User: The target is the 2'-5' RNA ligase from Frankia.

Target sequence: MKDSVRSIGVAIGIPEPFRTELRDWRRRLGDPNAALIVPHVTLLGPTEVASSELPLIEEHLAEVAAGHEAFVIHLRGSGTFRPLSPVVFVTLAMGTSCCELLEKAVRSGPLDRPTRFSYHPHVTVAHELDEAALDRAFDLLAEYRAQFEVTGFELYERGDDCAWRQLRHFPFAGGGGRTRWQDDELR

Starting minibinder: SAVERIVENLEYLAREVPSMSPDEAKEQIDIFMSGLQDVEMYNPELFDFSRKVDEAYSEFLDAVEGEEDEDKIKDIQIKLRDGFVQVLKDFKAQ

Folding the sequences together gives this model.
């Protein structure tokens, strides 16, 4: 079979109840793409890969996840990449360093791509809006707060309908370390 | 649209990079790339655009590292501008 090209991404999905809260904010703000992917922190943006590479990529992501432990993200307030990019987002007050380490590990091995720039973990809530709407988004989300534990991350694929669908969840070792407790009767 | 604004902002960067310090250029381009990553999630026509910007920027980062000669830095910045101009030409030809 000829090797087809697939568009993938890797991200930390935001858990409930904050996933619904942020999706509702996207809708209230008028972002036309609110339903195309769950609220998330990106670890690897859209990347084309050959279908034949996926098993190796999934093995790599499982190894990355096994090497990390659960950590806490605090979302607090709003930020923006304007004027250079028309994006408003919710910022991380805690968890940035853990996201940075995870992103670097994800972008290694079979996913090693030319290093682009400094990674800025964030949760996008508005980007297909005019400047006035982006101003409103920035002001309204200035008071947003959320706190949650991150226990893994997900591989996503973009479909022909432009929707991003989860292919697989990769739990951290700390979140599901059955082998450690079960293999060690003396502990 | 977000695509039109991304294109306009790369045009701005292409014009301004030769007059920025390397640190200023890195700061501005990092911010641009962070937002471009978000916008390309929903705009697949930007995939090749994003990859090519990333390649030009990576070459700039490699070339400018540790360089202190002002004339060489200027040449490196001009090369980055020319790379961005080529990305814009390729995108508009689609």
């Amino acid at each position: 079979m000829k090797d087809s090209v697939r568009s993938i991404g890797v991200a930390i999905g935001i858990p409930e109840p904050f996933r619904t809260e942020l999706r509702d904010w996207r809708r209230r703000l008028g972002d036309p793409n609110a339903a195309l992917i769950v609220p998330h922190v990106t670890l690897l943006g859209p990347t084309e890969v050959a279908s034949s590479e996926l098993p190796l990529i999934e093995e790599h992501l499982a190894e990355v996840a096994a090497g990390h432990e659960a950590f806490v993200i605090h979302l607090r307030g709003s930020g923006t990449f304007r004027p250079l990019s028309p994006v408003v987002f919710v910022t991380l007050a805690m968890g940035t360093s853990c996201c940075e380490l995870l992103e670097k590990a994800v972008r290694s091995g079979p996913l090693d791509r030319p290093t682009r720039f400094s990674y800025h973990p964030h949760v996008t809530v508005a980007h297909e809006l005019d400047e006035a709407a982006l101003d409103r988004a920035f002001d309204l989300l200035a008071e947003y707060r959320a706190q949650f534990e991150v226990t893994g991350f997900e591989l996503y694929e973009r479909g022909d309908d432009c929707a991003w669908r989860q292919l697989r969840h990769f739990p951290f070792a700390g979140g599901g370390g059955r082998t450690r407790w079960q293999d060690d009767e003396l502990r | 649209s977000a695509v039109e604004r991304i294109v306009e902002n790369l045009e701005y960067l292409a014009r301004e990079v030769p007059s920025m310090s390397p640190d200023e250029a890195k700061e501005q381009i990092d911010i641009f790339m962070s937002g471009l990553q978000d916008v390309e999630m929903y705009n697949p026509e930007l995939f090749d655009f994003s990859r090519k910007v990333d390649e030009a920027y990576s070459e700039f980062l490699d070339a400018v590292e540790g360089e202190e000669d002002e004339d060489k830095i200027k040449d490196i910045q001009i090369k980055l501008r020319d790379g961005f101009v080529q990305v814009l030409k390729d995108f508009k030809a689609q």

Advisor: Every structure and outcome here is computed rather than measured, with each effect judged by comparing predicted interfaces.

User: What does F47L do in the binder's third helix?

Advisor: Predicted affinity is essentially unchanged, so the baseline keeps F47. Leucine lies against the target's P46 and E48 just as phenylalanine does, suggesting that these contacts do not need an aromatic ring.

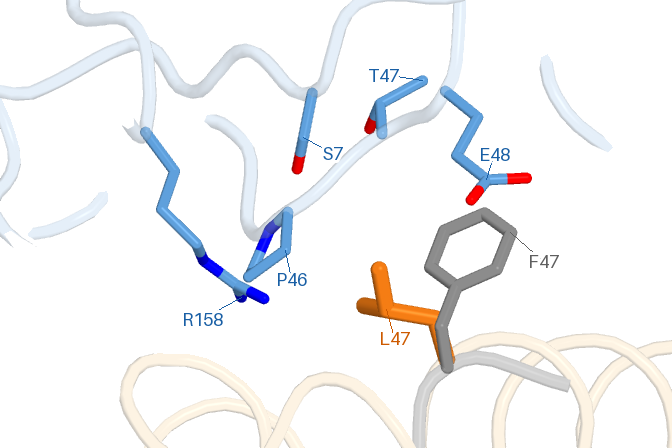
F47L near target P46, E48 and R158, with the old side chain in gray, the new one in orange and target residues in blue. Each close-up shows one of several predicted models, with close polar atoms joined by dashes; the discussion ignores those that don't recur across predictions.

User: What about S1Y at the N-terminus together with V39R in helix 2?

Advisor: This variant underperforms in silico and is dropped. Binder S1 grazes target E128, whereas tyrosine finds no stable partner. Arginine improves on valine's faint contacts with a hydrogen bond to target H127 and a salt bridge to E128. However, binder N43 loses its hydrogen bond to E128, and binder R5 loses its bond to the target's L129 backbone. The new bonds may come at the expense of existing ones, though neither substitution can be blamed individually.

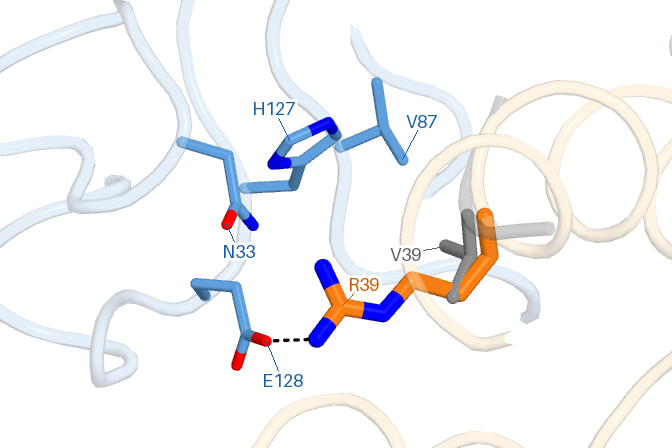
V39R with target N33, V87, H127 and E128.

User: How does Q37Y fare in helix 2?

Advisor: It scores level with the baseline and is not kept. Glutamine rests on target G45 and hydrogen-bonds to its backbone, while tyrosine leans on target F117 instead. Binder E40 also gains a backbone hydrogen bond to target R158, so gains and losses may cancel.

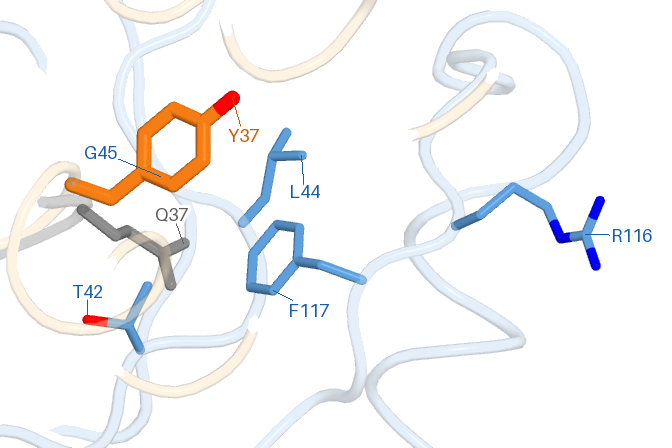
Q37Y with target T42, G45 and F117.

User: And Y42V, at the end of that helix?

Advisor: Predicted affinity increases, and Y42V enters the baseline. Tyrosine touches target N33, L36, I37 and H127, while valine retains only N33 and L36. Next door, binder M41 trades contact with target W164 for T42. A smaller hydrophobic side chain may let this end of the helix settle more comfortably, despite touching less.

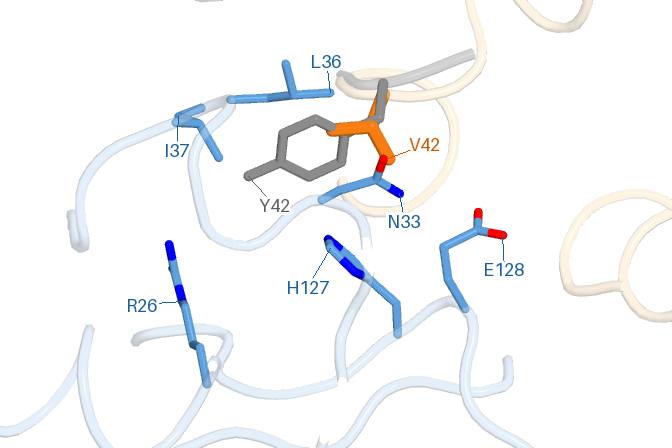
Y42V with target N33, L36, I37 and H127.

User: What happens with D38S in helix 2?

Advisor: The substitution is predicted to impair binding, so D38 stays. Serine preserves aspartate's hydrogen bonds to target H122 and T124 but no longer packs against H122, and binder M41 slips off target T42. Aspartate's longer reach and charged carboxylate may suit these polar partners better than a short hydroxyl side chain.

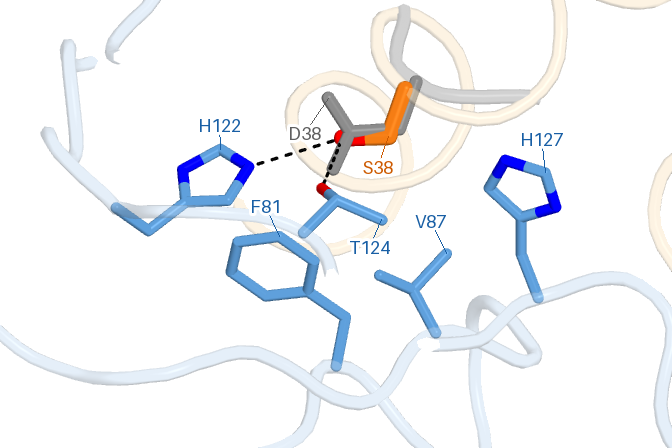
D38S with target V87, H122 and T124.

User: Does Q28R, earlier in the helix, make a difference?

Advisor: No appreciable one is predicted, and the baseline keeps Q28. Both side chains rest against target L84, probably through their nonpolar stems, and the added charge finds no partner.

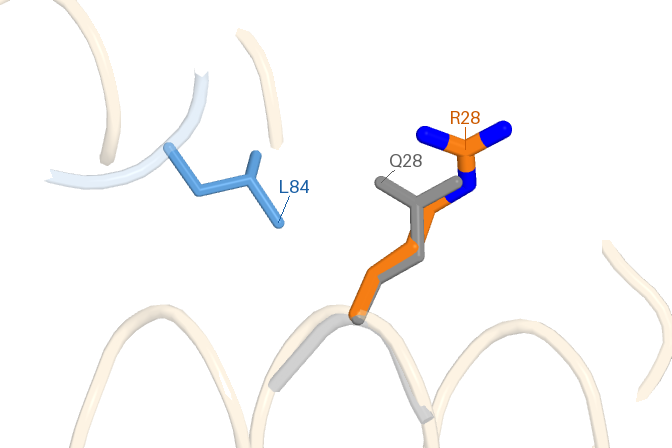
Q28R beside target L84.

User: How about F32I in helix 2?

Advisor: It scores below the baseline and is set aside. Like phenylalanine, isoleucine touches target L84 and makes a backbone hydrogen bond to S85. Elsewhere, binder Y12 leaves target L84 and binder M41 gains target H40. These contacts do not clearly explain the decline, though the ring may help brace the binder's helices.

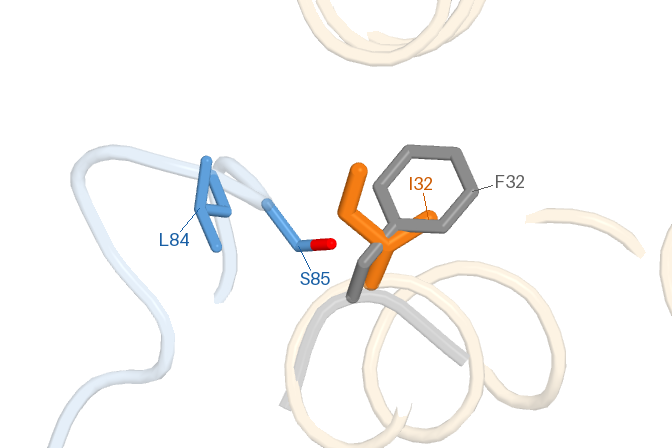
F32I with target L84 and S85.

User: What is the effect of D30Y in the same helix?

Advisor: Predicted affinity decreases sharply, so D30 remains. Aspartate hydrogen-bonds to both the backbone and side chain of target S118. Tyrosine still lies against target F117 and S118, but exchanges those bonds for one to H120. Binder D54 and Y57 also lose their contacts with target T115 and F117, respectively. A compact carboxylate seems to anchor this loop in a way the bulky ring cannot.

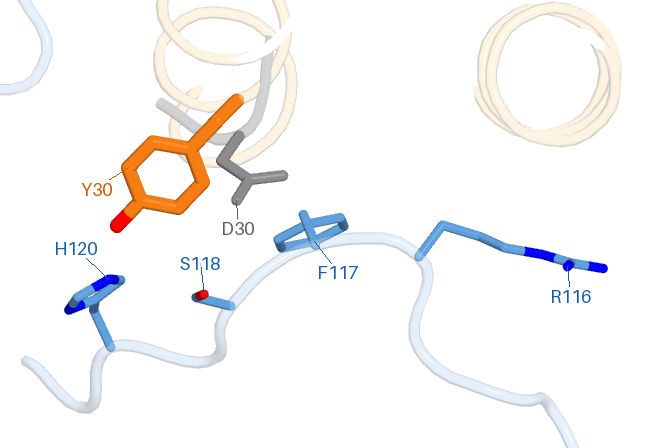
D30Y with target F117, S118 and H120.

User: And E40T, toward the end of helix 2?

Advisor: The variant performs much like the baseline in silico and is not adopted. Glutamate lies against target P46, which the shorter threonine only brushes. Binder M41 meanwhile gains target I37 and W164 and loses T42. The glutamate's contact is either minor or offset by that rearrangement.

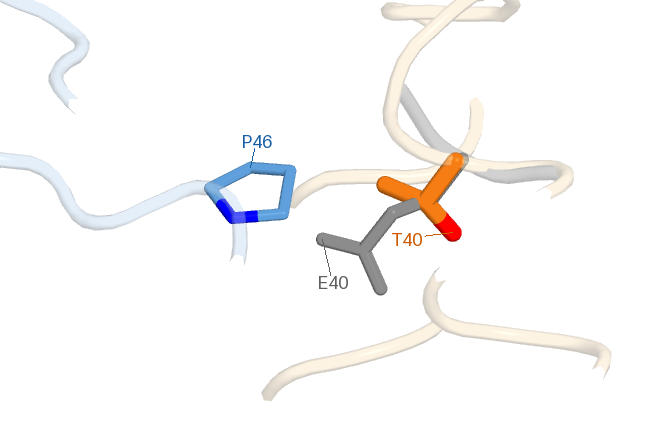
E40T beside target P46.

User: What does I31L do in that helix?

Advisor: Predicted binding holds steady, and I31 stays. Isoleucine spans target F81 and L84, while leucine touches only L84, and binder Y12 loses L84 as well. This hydrophobic patch appears to tolerate some change in side-chain shape.

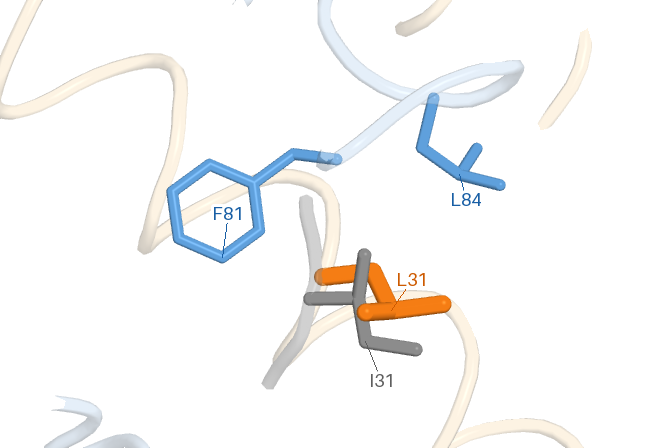
I31L with target F81 and L84.

User: Back in helix 3, how does F47D compare?

Advisor: It outperforms the baseline in silico and is carried forward alongside Y42V. Phenylalanine's contact with target P46 gives way to a salt bridge between aspartate and target R158, and binder M41 regains target W164. Since leucine here makes no difference, pairing with the positive charge is the likely benefit, even with the acidic target E48 nearby.

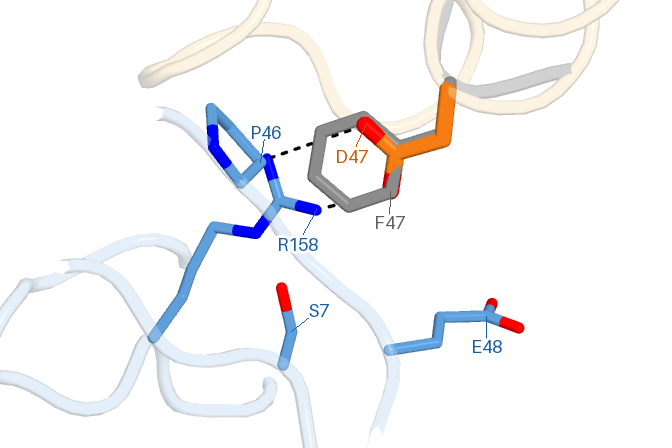
F47D with target P46, E48 and R158.

User: What about S34I in helix 2 combined with D54H in helix 3?

Advisor: The pair is predicted to improve binding, and both join the baseline. Serine touches only target F81, whereas isoleucine reaches F81, F117 and H120, a ring-lined patch well suited to a hydrophobic side chain. Binder D54 merely skims target P114 and R116, but histidine settles against T115 and F117.

Binder A2 and G35 also gain backbone hydrogen bonds to target E128 and S85, respectively, while binder I6, F32 and D38 lose some packing. Fuller coverage of target F117 plausibly helps, but the credit cannot be divided between the substitutions.

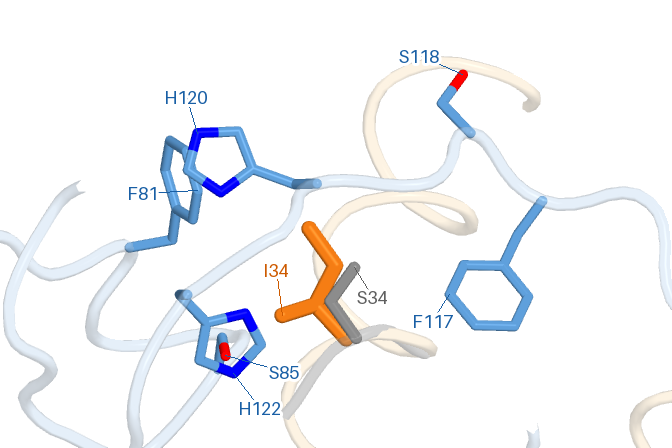
S34I with target F81, F117 and H120.

User: How does V39W do in helix 2?

Advisor: It underperforms in silico, so the baseline retains V39. Valine hardly meets target P86 and V87, while tryptophan presses against P86, H127 and E128. Binder N43 gains a hydrogen bond to target E128, but binder A2 loses its own, and binder V42 leaves target H127. As in the variant containing V39R, a large side chain here may disturb neighboring contacts.

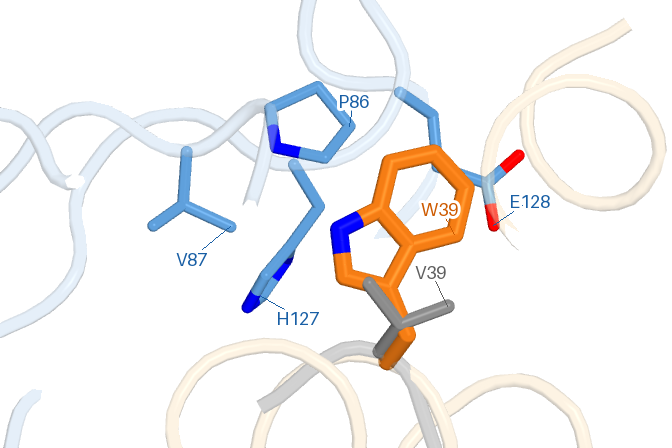
V39W with target P86, V87, H127 and E128.

User: And F32N in helix 2 with L61M in helix 3?

Advisor: Together they score below the baseline, and neither is kept. Binder position 32 only grazes target L84 with either residue, and methionine lies against target R116 as leucine does. Binder N43 and Y57 gain contacts, but in helix 1, A2, R5 and N9 lose hydrogen bonds to target E128, L129 and P83, respectively. Together with F32I, this hints that phenylalanine supports that helix, although L61M could also contribute.

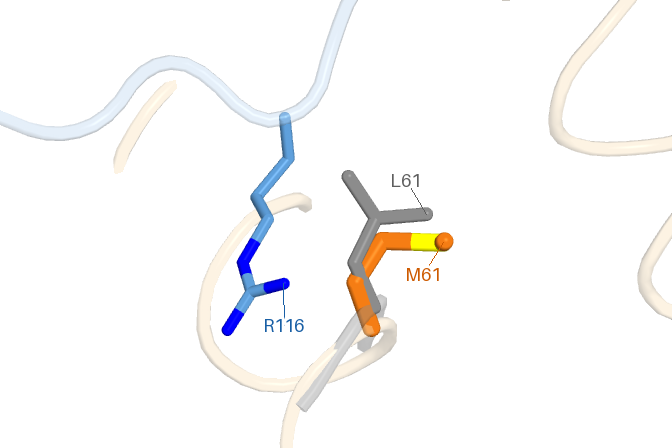
L61M beside target R116.

User: What if D38S is paired with its helix neighbor E40D?

Advisor: Predicted affinity decreases, and the baseline stands. This time serine loses aspartate's hydrogen bonds to target H122 and T124, leaving only fleeting contact. At binder position 40, aspartate preserves glutamate's contact with target P46 and its backbone bond to R158. D38S is the likelier cause, since it also underperforms alone.

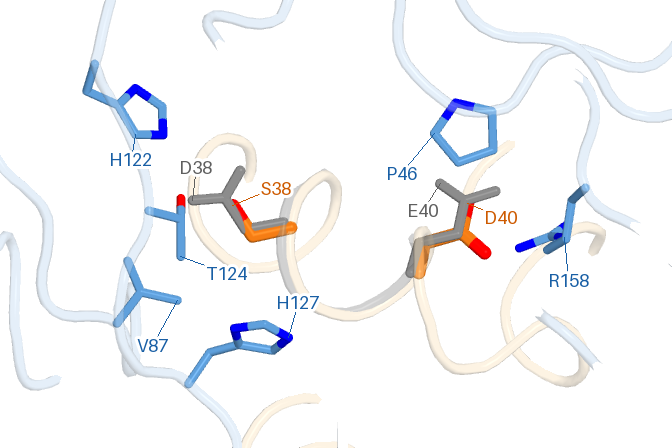
D38S and E40D with target P46, H122, T124 and R158.

User: How do M41F in helix 2 and D62E in helix 3 fare together?

Advisor: They score about even with the baseline and are not taken up. Phenylalanine keeps methionine's contacts with target I37, T42 and P46 and its backbone bonds to R158 and W164, adding packing on G45 and W164. Glutamate, however, loses the salt bridge that binder D62 makes with target R116. A gain may be masking a loss, or both may be small.

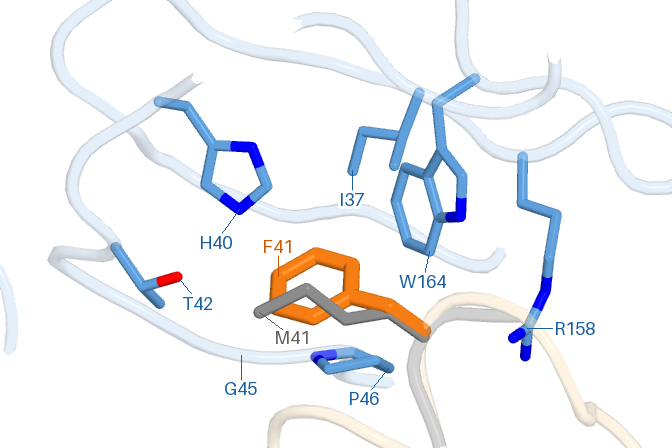
M41F with target I37, T42, G45, P46 and W164.

User: Which design is best overall?

Advisor: The one carrying S34I, Y42V, F47D and D54H. It far outperforms the starting design in silico, and its interface is predicted with confidence.

Final sequence: SAVERIVENLEYLAREVPSMSPDEAKEQIDIFMIGLQDVEMVNPELDDFSRKVHEAYSEFLDAVEGEEDEDKIKDIQIKLRDGFVQVLKDFKAQ

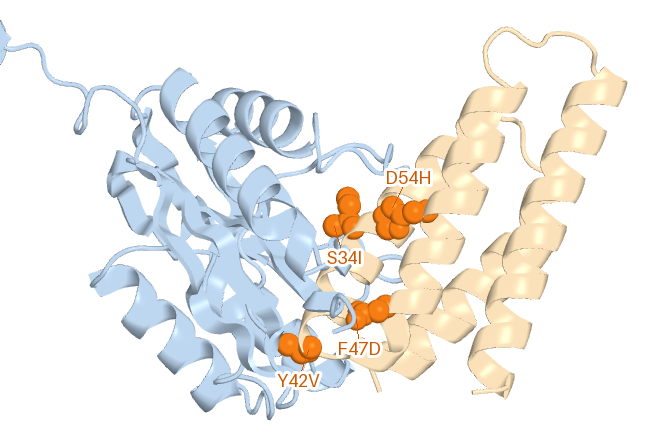
The whole final complex, with the target in pale blue, the binder in pale orange and side chains that differ from the start as orange spheres.

User: What does this target want from a binder?

Advisor: The predictions favor an interface centered on helix 2, with aspartates matched to polar partners: binder D30 to target S118, D38 to H122 and T124, and, from helix 3, D47 to R158. They also favor covering the target's F81, F117 and H120 patch with hydrophobic or ring-shaped side chains, supplied by binder I34 and H54, which are supported only as a pair.

Binder position 42 does better with compact valine than tyrosine, and position 32 appears to prefer phenylalanine. Binder M41 provides hydrophobic packing and backbone bonds, while R5 and N9 tie helix 1 to the target, though their individual contributions are untested. Binder positions 28, 31, 37 and 40 tolerate the single substitutions tried.

The predictions argue against tyrosine at binder position 30, serine at 38 and large side chains at 39. Extra contacts appear to be of little use when they displace existing hydrogen bonds.